Client: I have a 73-residue minibinder designed against an SRPBCC domain-containing protein from Paenibacillus contaminans.

Target: MYEWLLGRKPVGLTADVGFQIGVRRTLPLSLEEAWDLLISKEGVGLWLGETASYRLQAGLSLLAEDGTSAQLRLFKPVSHMRMSWQRKEWDDSSALQIRVLPASGGKTTISFHQEKLEDPYIREIMLRHWEHVTDRLNLLADLRQEKERSR

Starting binder: SKEEAEEFLRQLYEFLMKLIENADSPEDIRLILLFLPYVVRKFLKTGDKELIKRKVRKFIKFLEKERERRKQQ

Computed backbone of the complex, before any changes:
Amino acid sequence: MYEWLLGRKPVGLTADVGFQIGVRRTLPLSLEEAWDLLISKEGVGLWLGETASYRLQAGLSLLAEDGTSAQLRLFKPVSHMRMSWQRKEWDDSSALQIRVLPASGGKTTISFHQEKLEDPYIREIMLRHWEHVTDRLNLLADLRQEKERSR
Amino acid sequence: SKEEAEEFLRQLYEFLMKLIENADSPEDIRLILLFLPYVVRKFLKTGDKELIKRKVRKFIKFLEKERERRKQQ
Repeated sequence: MYEWLLGRKPVGLTADVGFQIGVRRTLPLSLEEAWDLLISKEGVGLWLGETASYRLQAGLSLLAEDGTSAQLRLFKPVSHMRMSWQRKEWDDSSALQIRVLPASGGKTTISFHQEKLEDPYIREIMLRHWEHVTDRLNLLADLRQEKERSR
Repeated sequence: SKEEAEEFLRQLYEFLMKLIENADSPEDIRLILLFLPYVVRKFLKTGDKELIKRKVRKFIKFLEKERERRKQQ
């Protein structure tokens, strides 16, 4: 639509709608086990990166070695956390929510939802990133289950 | 004007096609192909040349950072 050629103003235009994505994966873990994986050093290393602090609390900021940063806005154990999330070179942060949900058979679905992505190529790269992160989390989940079986 | 808008679009398209021709990875080509229709539609919607130029500059910087990220892997 050539709105500027027609002399129309877009109604309700906001600058911050952005693009969004969601990635989900069902893990062979209970709800508490999946949450423990997400907040573990290995989990934080995957969704944020290597950092000097793995303390997760609403209001705290985290900075990974590669410059990725997050500020937690909400931290509700065994449920979800919400944060700003931004790579070093980005002009603006995104909004990221990580959630655990019960799934059939005593399993758990982990869900990554990200909003306020400014451009579609950023959305594409983030989609692939969270797919990779969830693949790695699934491998870690499998390894933890193998460990439990070997006791 | 319409003529000015058509000339800007032609220049934008030529620039983006040149990026594709000069790309040396399939990942860069994929990202350019995502950006091209988006930025063209954004110009057609807004008529704002300066907005489009800013988005192009941001996109070029983004491609450079993604290339650097691939090299570190």

How does it sit?

Consultant: Its second and third helices lie against the target helix carrying P120, Y121, E124 and I125. Binder L31, F35, F59 and F62 gather around target Y121, while charged residues on helix 3 reach target R87, E89, E118 and D119. Binder A5, F43 and L44 meet the target's N-terminal end. All structures and outcomes here are computed, with no laboratory measurement behind them.

Client: Taking the best design so far as the baseline, what does the binder mutation Y38V, in helix 2, do?

Consultant: It is predicted to bind much worse. The tyrosine rests against target F19 and P120 and hydrogen-bonds to D119. Valine, shorter and without a hydroxyl, keeps only F19, and the binder adopts a different pose.

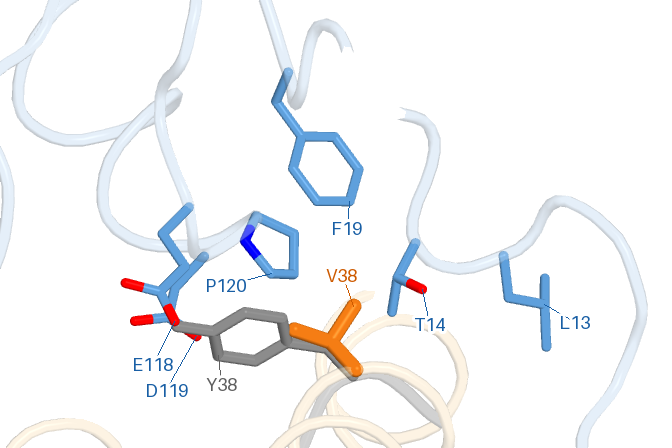
Y38V near target F19, D119 and P120, with the old side chain gray, the new one orange and target residues blue. Throughout, dashed lines are the polar contacts of just the one model drawn; the text goes by what most predictions agree on, which may be fewer bonds.

Client: What about Y38F?

Consultant: It ranks about the same. Phenylalanine gives up the hydrogen bond to target D119 but still covers F19 and P120. Set beside valine, this suggests the ring matters more than the hydroxyl. The baseline stays.

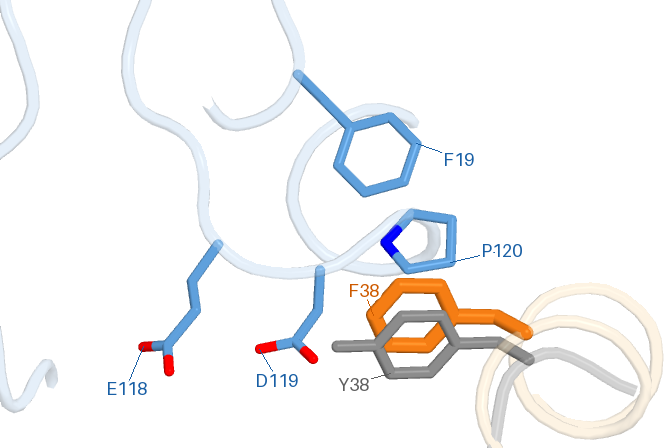
Y38F with target F19, D119 and P120.

Client: And F35M+L44M+F59Y, across helices 2 and 3?

Consultant: The modelled interface deteriorates sharply. M35 still touches target Y121, and Y59 adds hydrogen bonds to D119 and Y121, but M44 lets go of target Y2 and W4. The pose shifts, and binder Y38 loses its hydrogen bond to D119. No single mutation can be blamed.

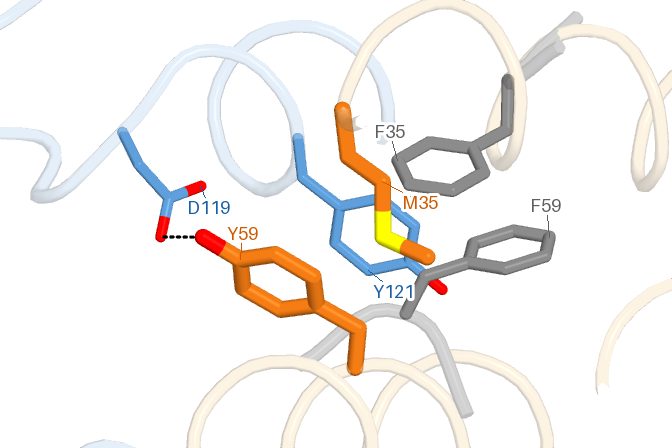
F59Y and F35M with target D119 and Y121.

Client: How does L44Q fare alone?

Consultant: Predicted binding is essentially unchanged. Leucine lies against target Y2 and makes a backbone hydrogen bond to W4, whereas the polar glutamine only grazes W4. This edge of the interface seems forgiving.

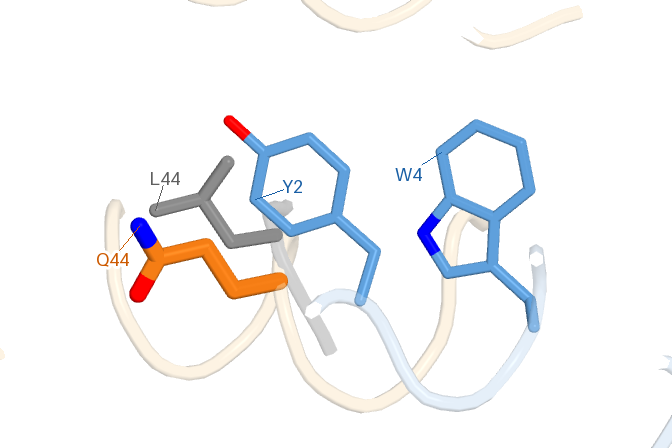
L44Q beside target Y2 and W4.

Client: And its neighbour, with K45R?

Consultant: That is expected neither to help nor to hurt. Lysine merely brushes target W4, and arginine keeps the charge without finding a lasting partner.

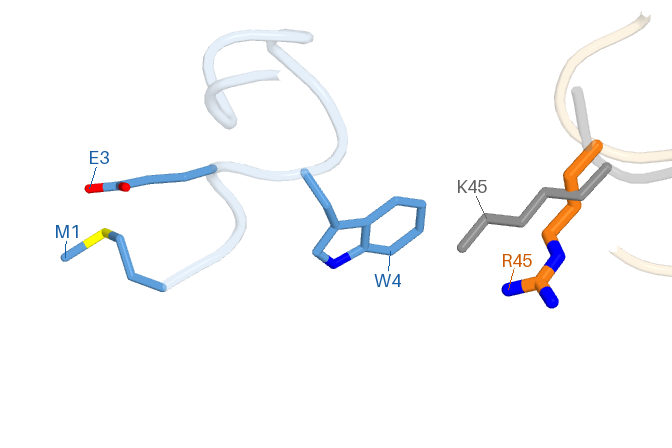
K45R near target M1, E3 and W4.

Client: What happens with A5M+K45W+R69N, one mutation in each helix?

Consultant: It ranks worse. M5 keeps the contact with target W4, and W45 reaches P10. But neutral N69 loses the arginine's salt bridge to target E89 and its packing against R87, and binder E66 loses its bridge to R87. Those losses are a plausible cause, though this trial cannot separate the mutations.

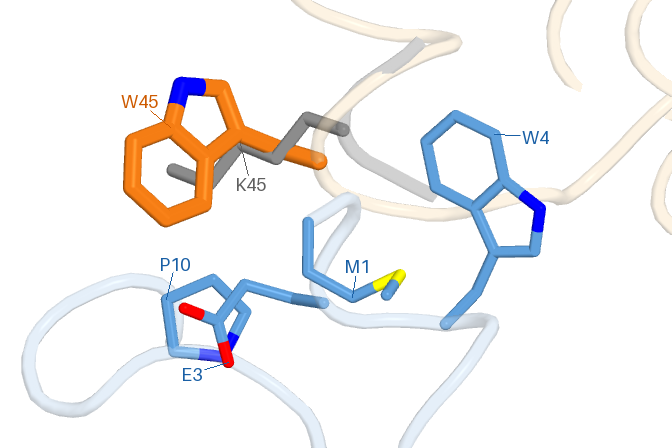
K45W with target W4 and P10.

Client: What does E66Y do in helix 3?

Consultant: The variant is predicted to bind far more weakly. Tyrosine still meets target I125 but cannot replace the glutamate's salt bridge to R87. Farther away, the binder's hydrogen bonds to target D119 and W4 disappear. Either the lost charge or the added bulk could be unsettling the fit.

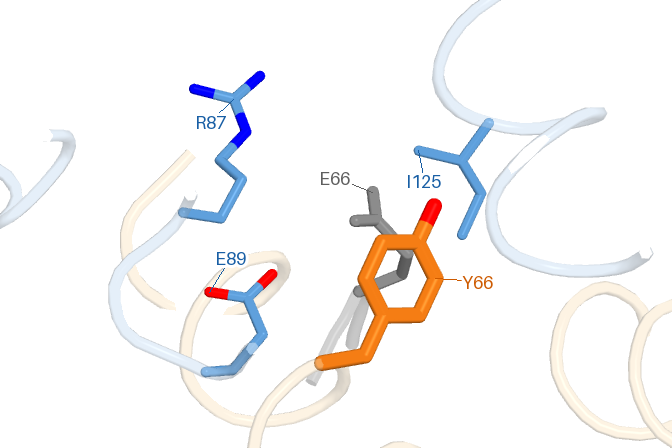
E66Y among target R87, E89 and I125.

Client: And F35S in helix 2?

Consultant: It is expected to hurt badly. Phenylalanine presses against target Y121, which serine hardly reaches. The pose shifts, and binder Y38 loses its hydrogen bond to target D119. A polar hydroxyl may be a poor fit in this hydrophobic cluster.

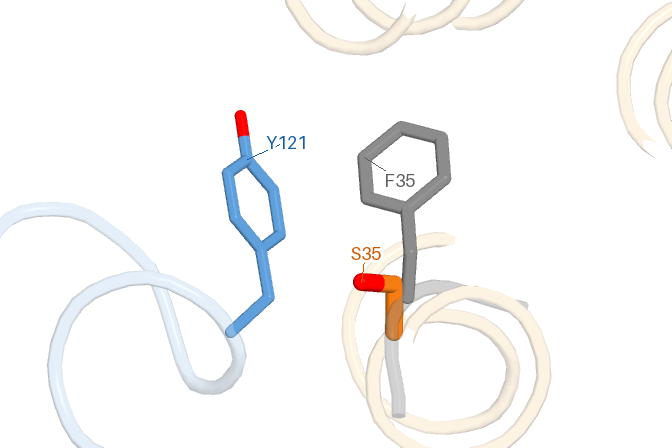
F35S beside target Y121.

Client: How about L34K+Y38I+K61Y, in helices 2 and 3?

Consultant: It ranks far worse, and the prediction cannot place the binder reliably, so there are no new contacts to interpret. In the baseline, L34 touches target E124, Y38 covers F19 and P120, and K61 has no stable partner. Removing the ring at 38 is a suspect, given Y38V, but the other mutations may contribute.

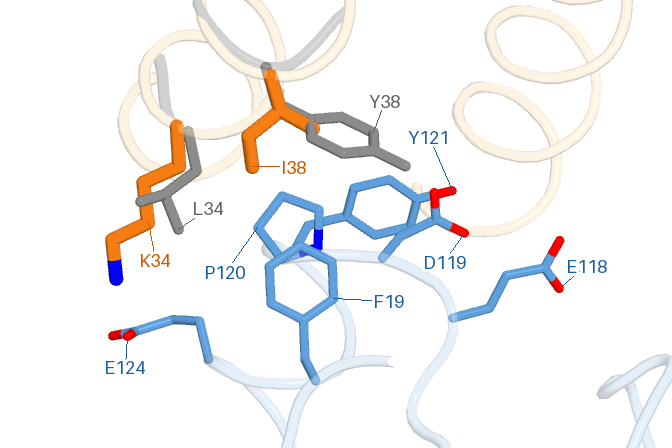
Y38I and L34K with target F19, P120, Y121 and E124.

Client: And L34I+P37E+K65A, in the same helices?

Consultant: The modelled interface improves, and this becomes the baseline. Where leucine touches only target E124, isoleucine also fits against P120 and Y121. A65 keeps the contact with target E89, and binder K61 now hydrogen-bonds to that residue's backbone. Position 37 stays off the target, though replacing proline may steady helix 2. The credit belongs to the set.

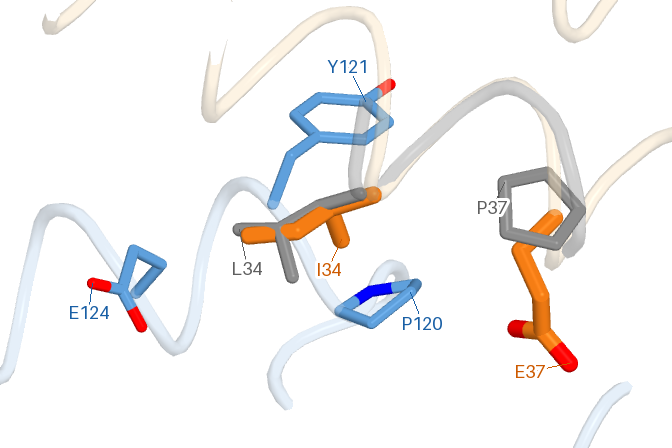
L34I and P37E with target P120, Y121 and E124.

Client: From there, what does F15L+R30K+F62W give, with one mutation per helix?

Consultant: Predicted binding is much weaker. Position 15 makes no target contact, and K30 preserves the arginine's salt bridge to target E124. The larger W62 keeps target Y121 and I122 but trades I125 for E89, while binder K58 loses its bridge to D119. Crowding at 62 is possible, but so is a loosening of the binder's own fold by F15L.

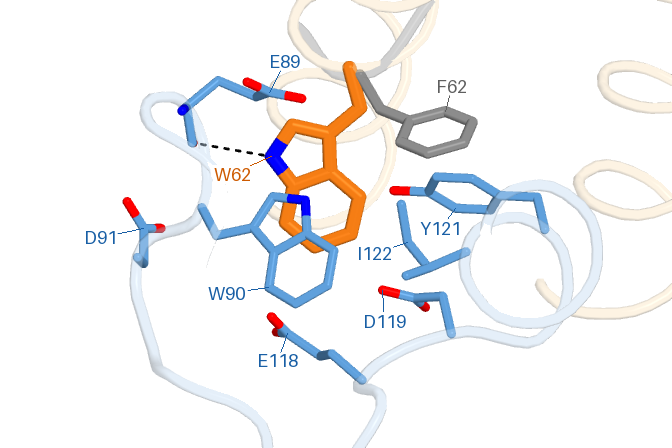
F62W with target E89, Y121 and I122.

Client: What of L51Y+F62L+K71R, all in helix 3?

Consultant: The ranking hardly moves, so the baseline stands. Leucine touches target Y121, I122 and I125 just as phenylalanine does, suggesting that 62 needs no ring. Positions 51 and 71 stay clear of the target. As the pose shifts, binder E27 gains target R128, while binder K58 loses its bridges to E118 and D119.

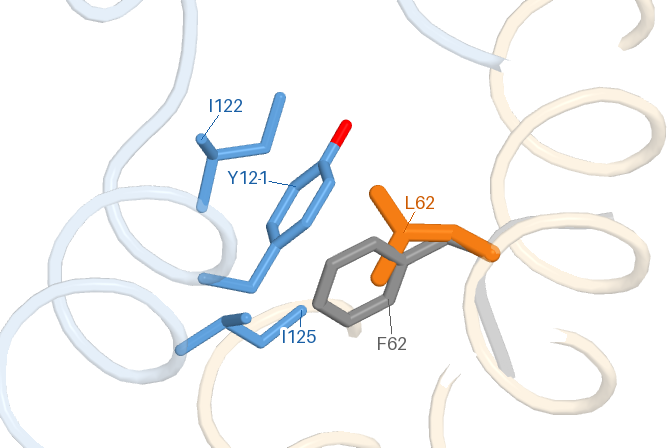
F62L against target Y121, I122 and I125.

Client: And L16A+K18R+V56T, in helices 1 and 3?

Consultant: It is predicted to bind about equally well. None of these positions engages the target before or after. Binder E27 gains a salt bridge to target R128, with no evident benefit.

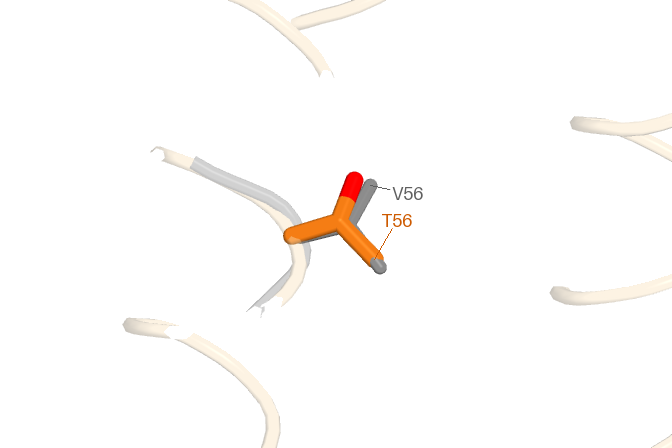
V56T, with no target residue close enough to draw.

Client: Does R10E in helix 1 matter?

Consultant: The modelled interface holds steady. The charge reverses, but neither side chain reaches the target, which probably explains the indifference.

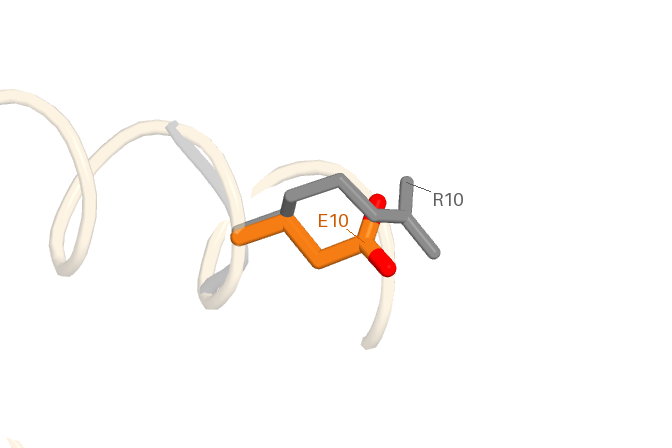
R10E, with no target residue nearby.

Client: What about R57M in helix 3?

Consultant: It ranks level with the baseline. Neither arginine nor methionine has a lasting target contact here, so removing the charge breaks no pairing across the interface.

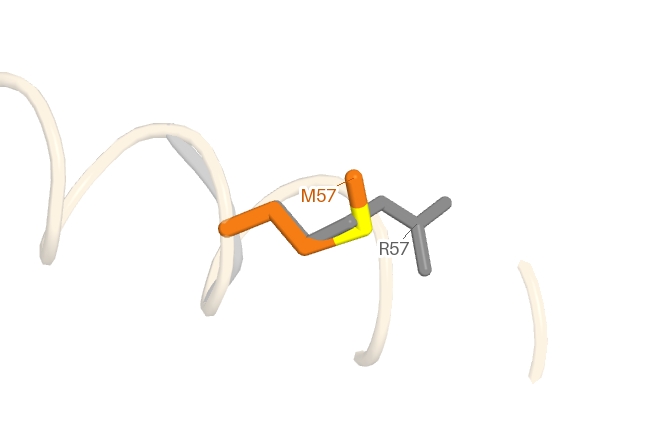
R57M, with no target residue in view.

Client: And R69A, farther along that helix?

Consultant: That is expected to hurt greatly. Arginine forms a salt bridge with target E89 and lies against R87 despite their like charges; alanine does neither. The pose shifts, binder K61 loses target E89, and binder E66 loses its bridge to R87. Together with the earlier R69N combination, this suggests the arginine anchors helix 3 to the target's charged loop.

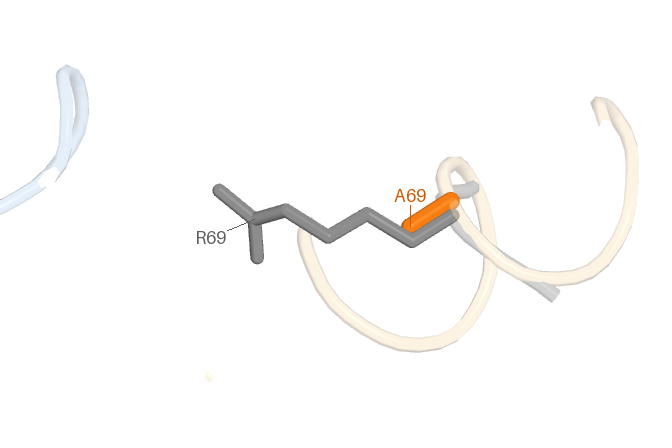
R69A, with no target residue close enough to show.

Client: How does I34Y do in helix 2?

Consultant: It is predicted to bind worse. Tyrosine keeps target Y121 and E124 but loses P120, and binder F62 comes away from target I125. A compact branched side chain seems to suit this spot better than a large ring.

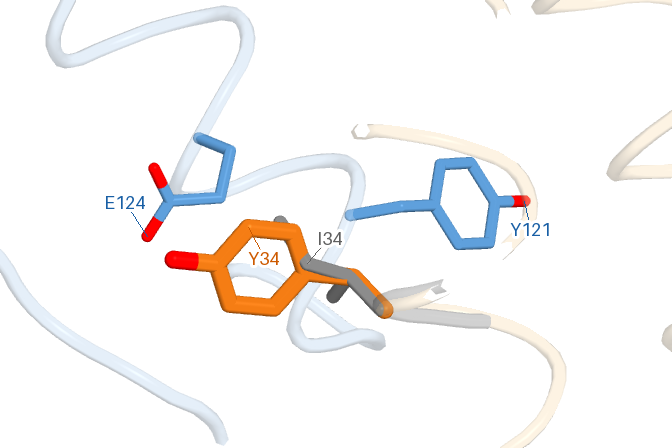
I34Y with target Y121 and E124.

Client: And F62V in helix 3?

Consultant: This one is predicted to bind more tightly and becomes the baseline. Valine keeps target Y121, releases I122 and I125, and picks up E89. Binder E27 gains a hydrogen bond involving the backbone at target R128, and binder R30 settles against E124, although binder E66 loses its bridge to R87. Less bulk may let the helices seat better, but the contacts don't fully explain the gain, since F62L's trial also brings E27 to R128 without benefit.

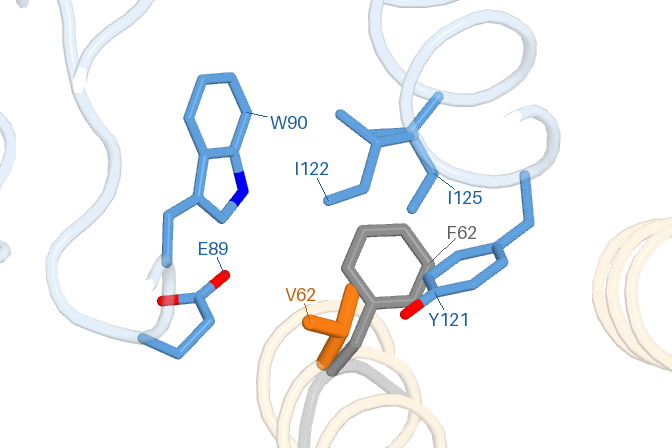
F62V with target E89, Y121, I122 and I125.

Client: What does F35A+K42L+L51Y do across helices 2 and 3?

Consultant: Predicted binding stays about the same, and the baseline is kept. Alanine still touches target Y121, while L42 and Y51, at positions previously out of contact, skim target D16. Binder Y38 and F59 gain hydrogen bonds to target E118 and Y121, respectively. So position 35 can do without a ring in this setting. The contrast with serine may reflect polarity, the accompanying mutations or the different baseline.

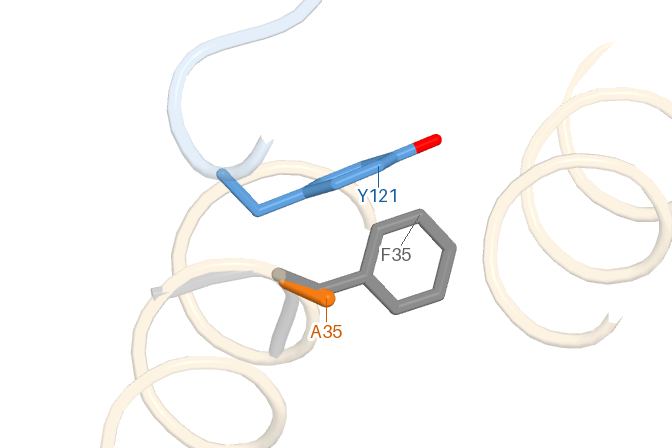
F35A beside target Y121.

Client: Which design comes out best?

Consultant: The one carrying L34I+P37E+F62V+K65A. It ranks far better than the start, and its interface is predicted with confidence.

Final binder: SKEEAEEFLRQLYEFLMKLIENADSPEDIRLILIFLEYVVRKFLKTGDKELIKRKVRKFIKVLEAERERRKQQ

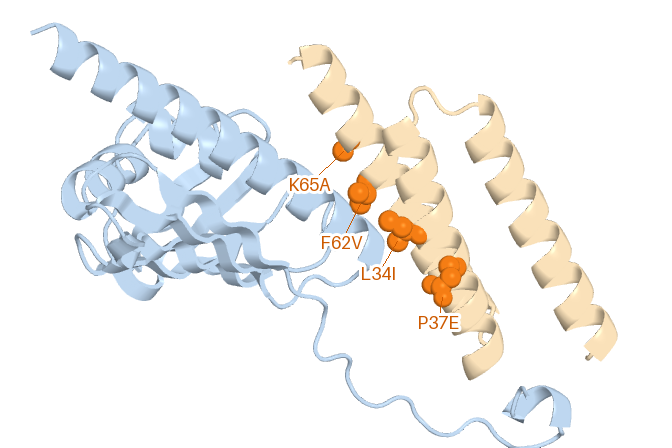
The final complex, with the target pale blue, the binder pale orange and side chains that differ from the start as orange spheres.

Client: So what does this target want from a binder?

Consultant: The predictions favor well-fitted hydrophobic side chains around target P120 and Y121. On the binder, that means a compact branched residue such as isoleucine at 34, an aromatic ring at 38 and a small valine at 62. F35 and F59 complete the cover of Y121, with alanine tolerated at 35 in one combination, and L31 lies along the same target helix.

Around that core, they favor arginine at binder position 69, facing target E89, and glutamate over tyrosine at 66. Binder K55 and K58 pair with the acidic patch around target D119, and binder R30 with E124, though no trial isolates those roles. Binder positions 10, 44, 45 and 57 tolerate their individual substitutions.

The predictions argue against valine at 38, serine at 35, tyrosine at 34 or 66, and removing the arginine at 69. Tryptophan at 62 is suspect too, although it appears only in combination.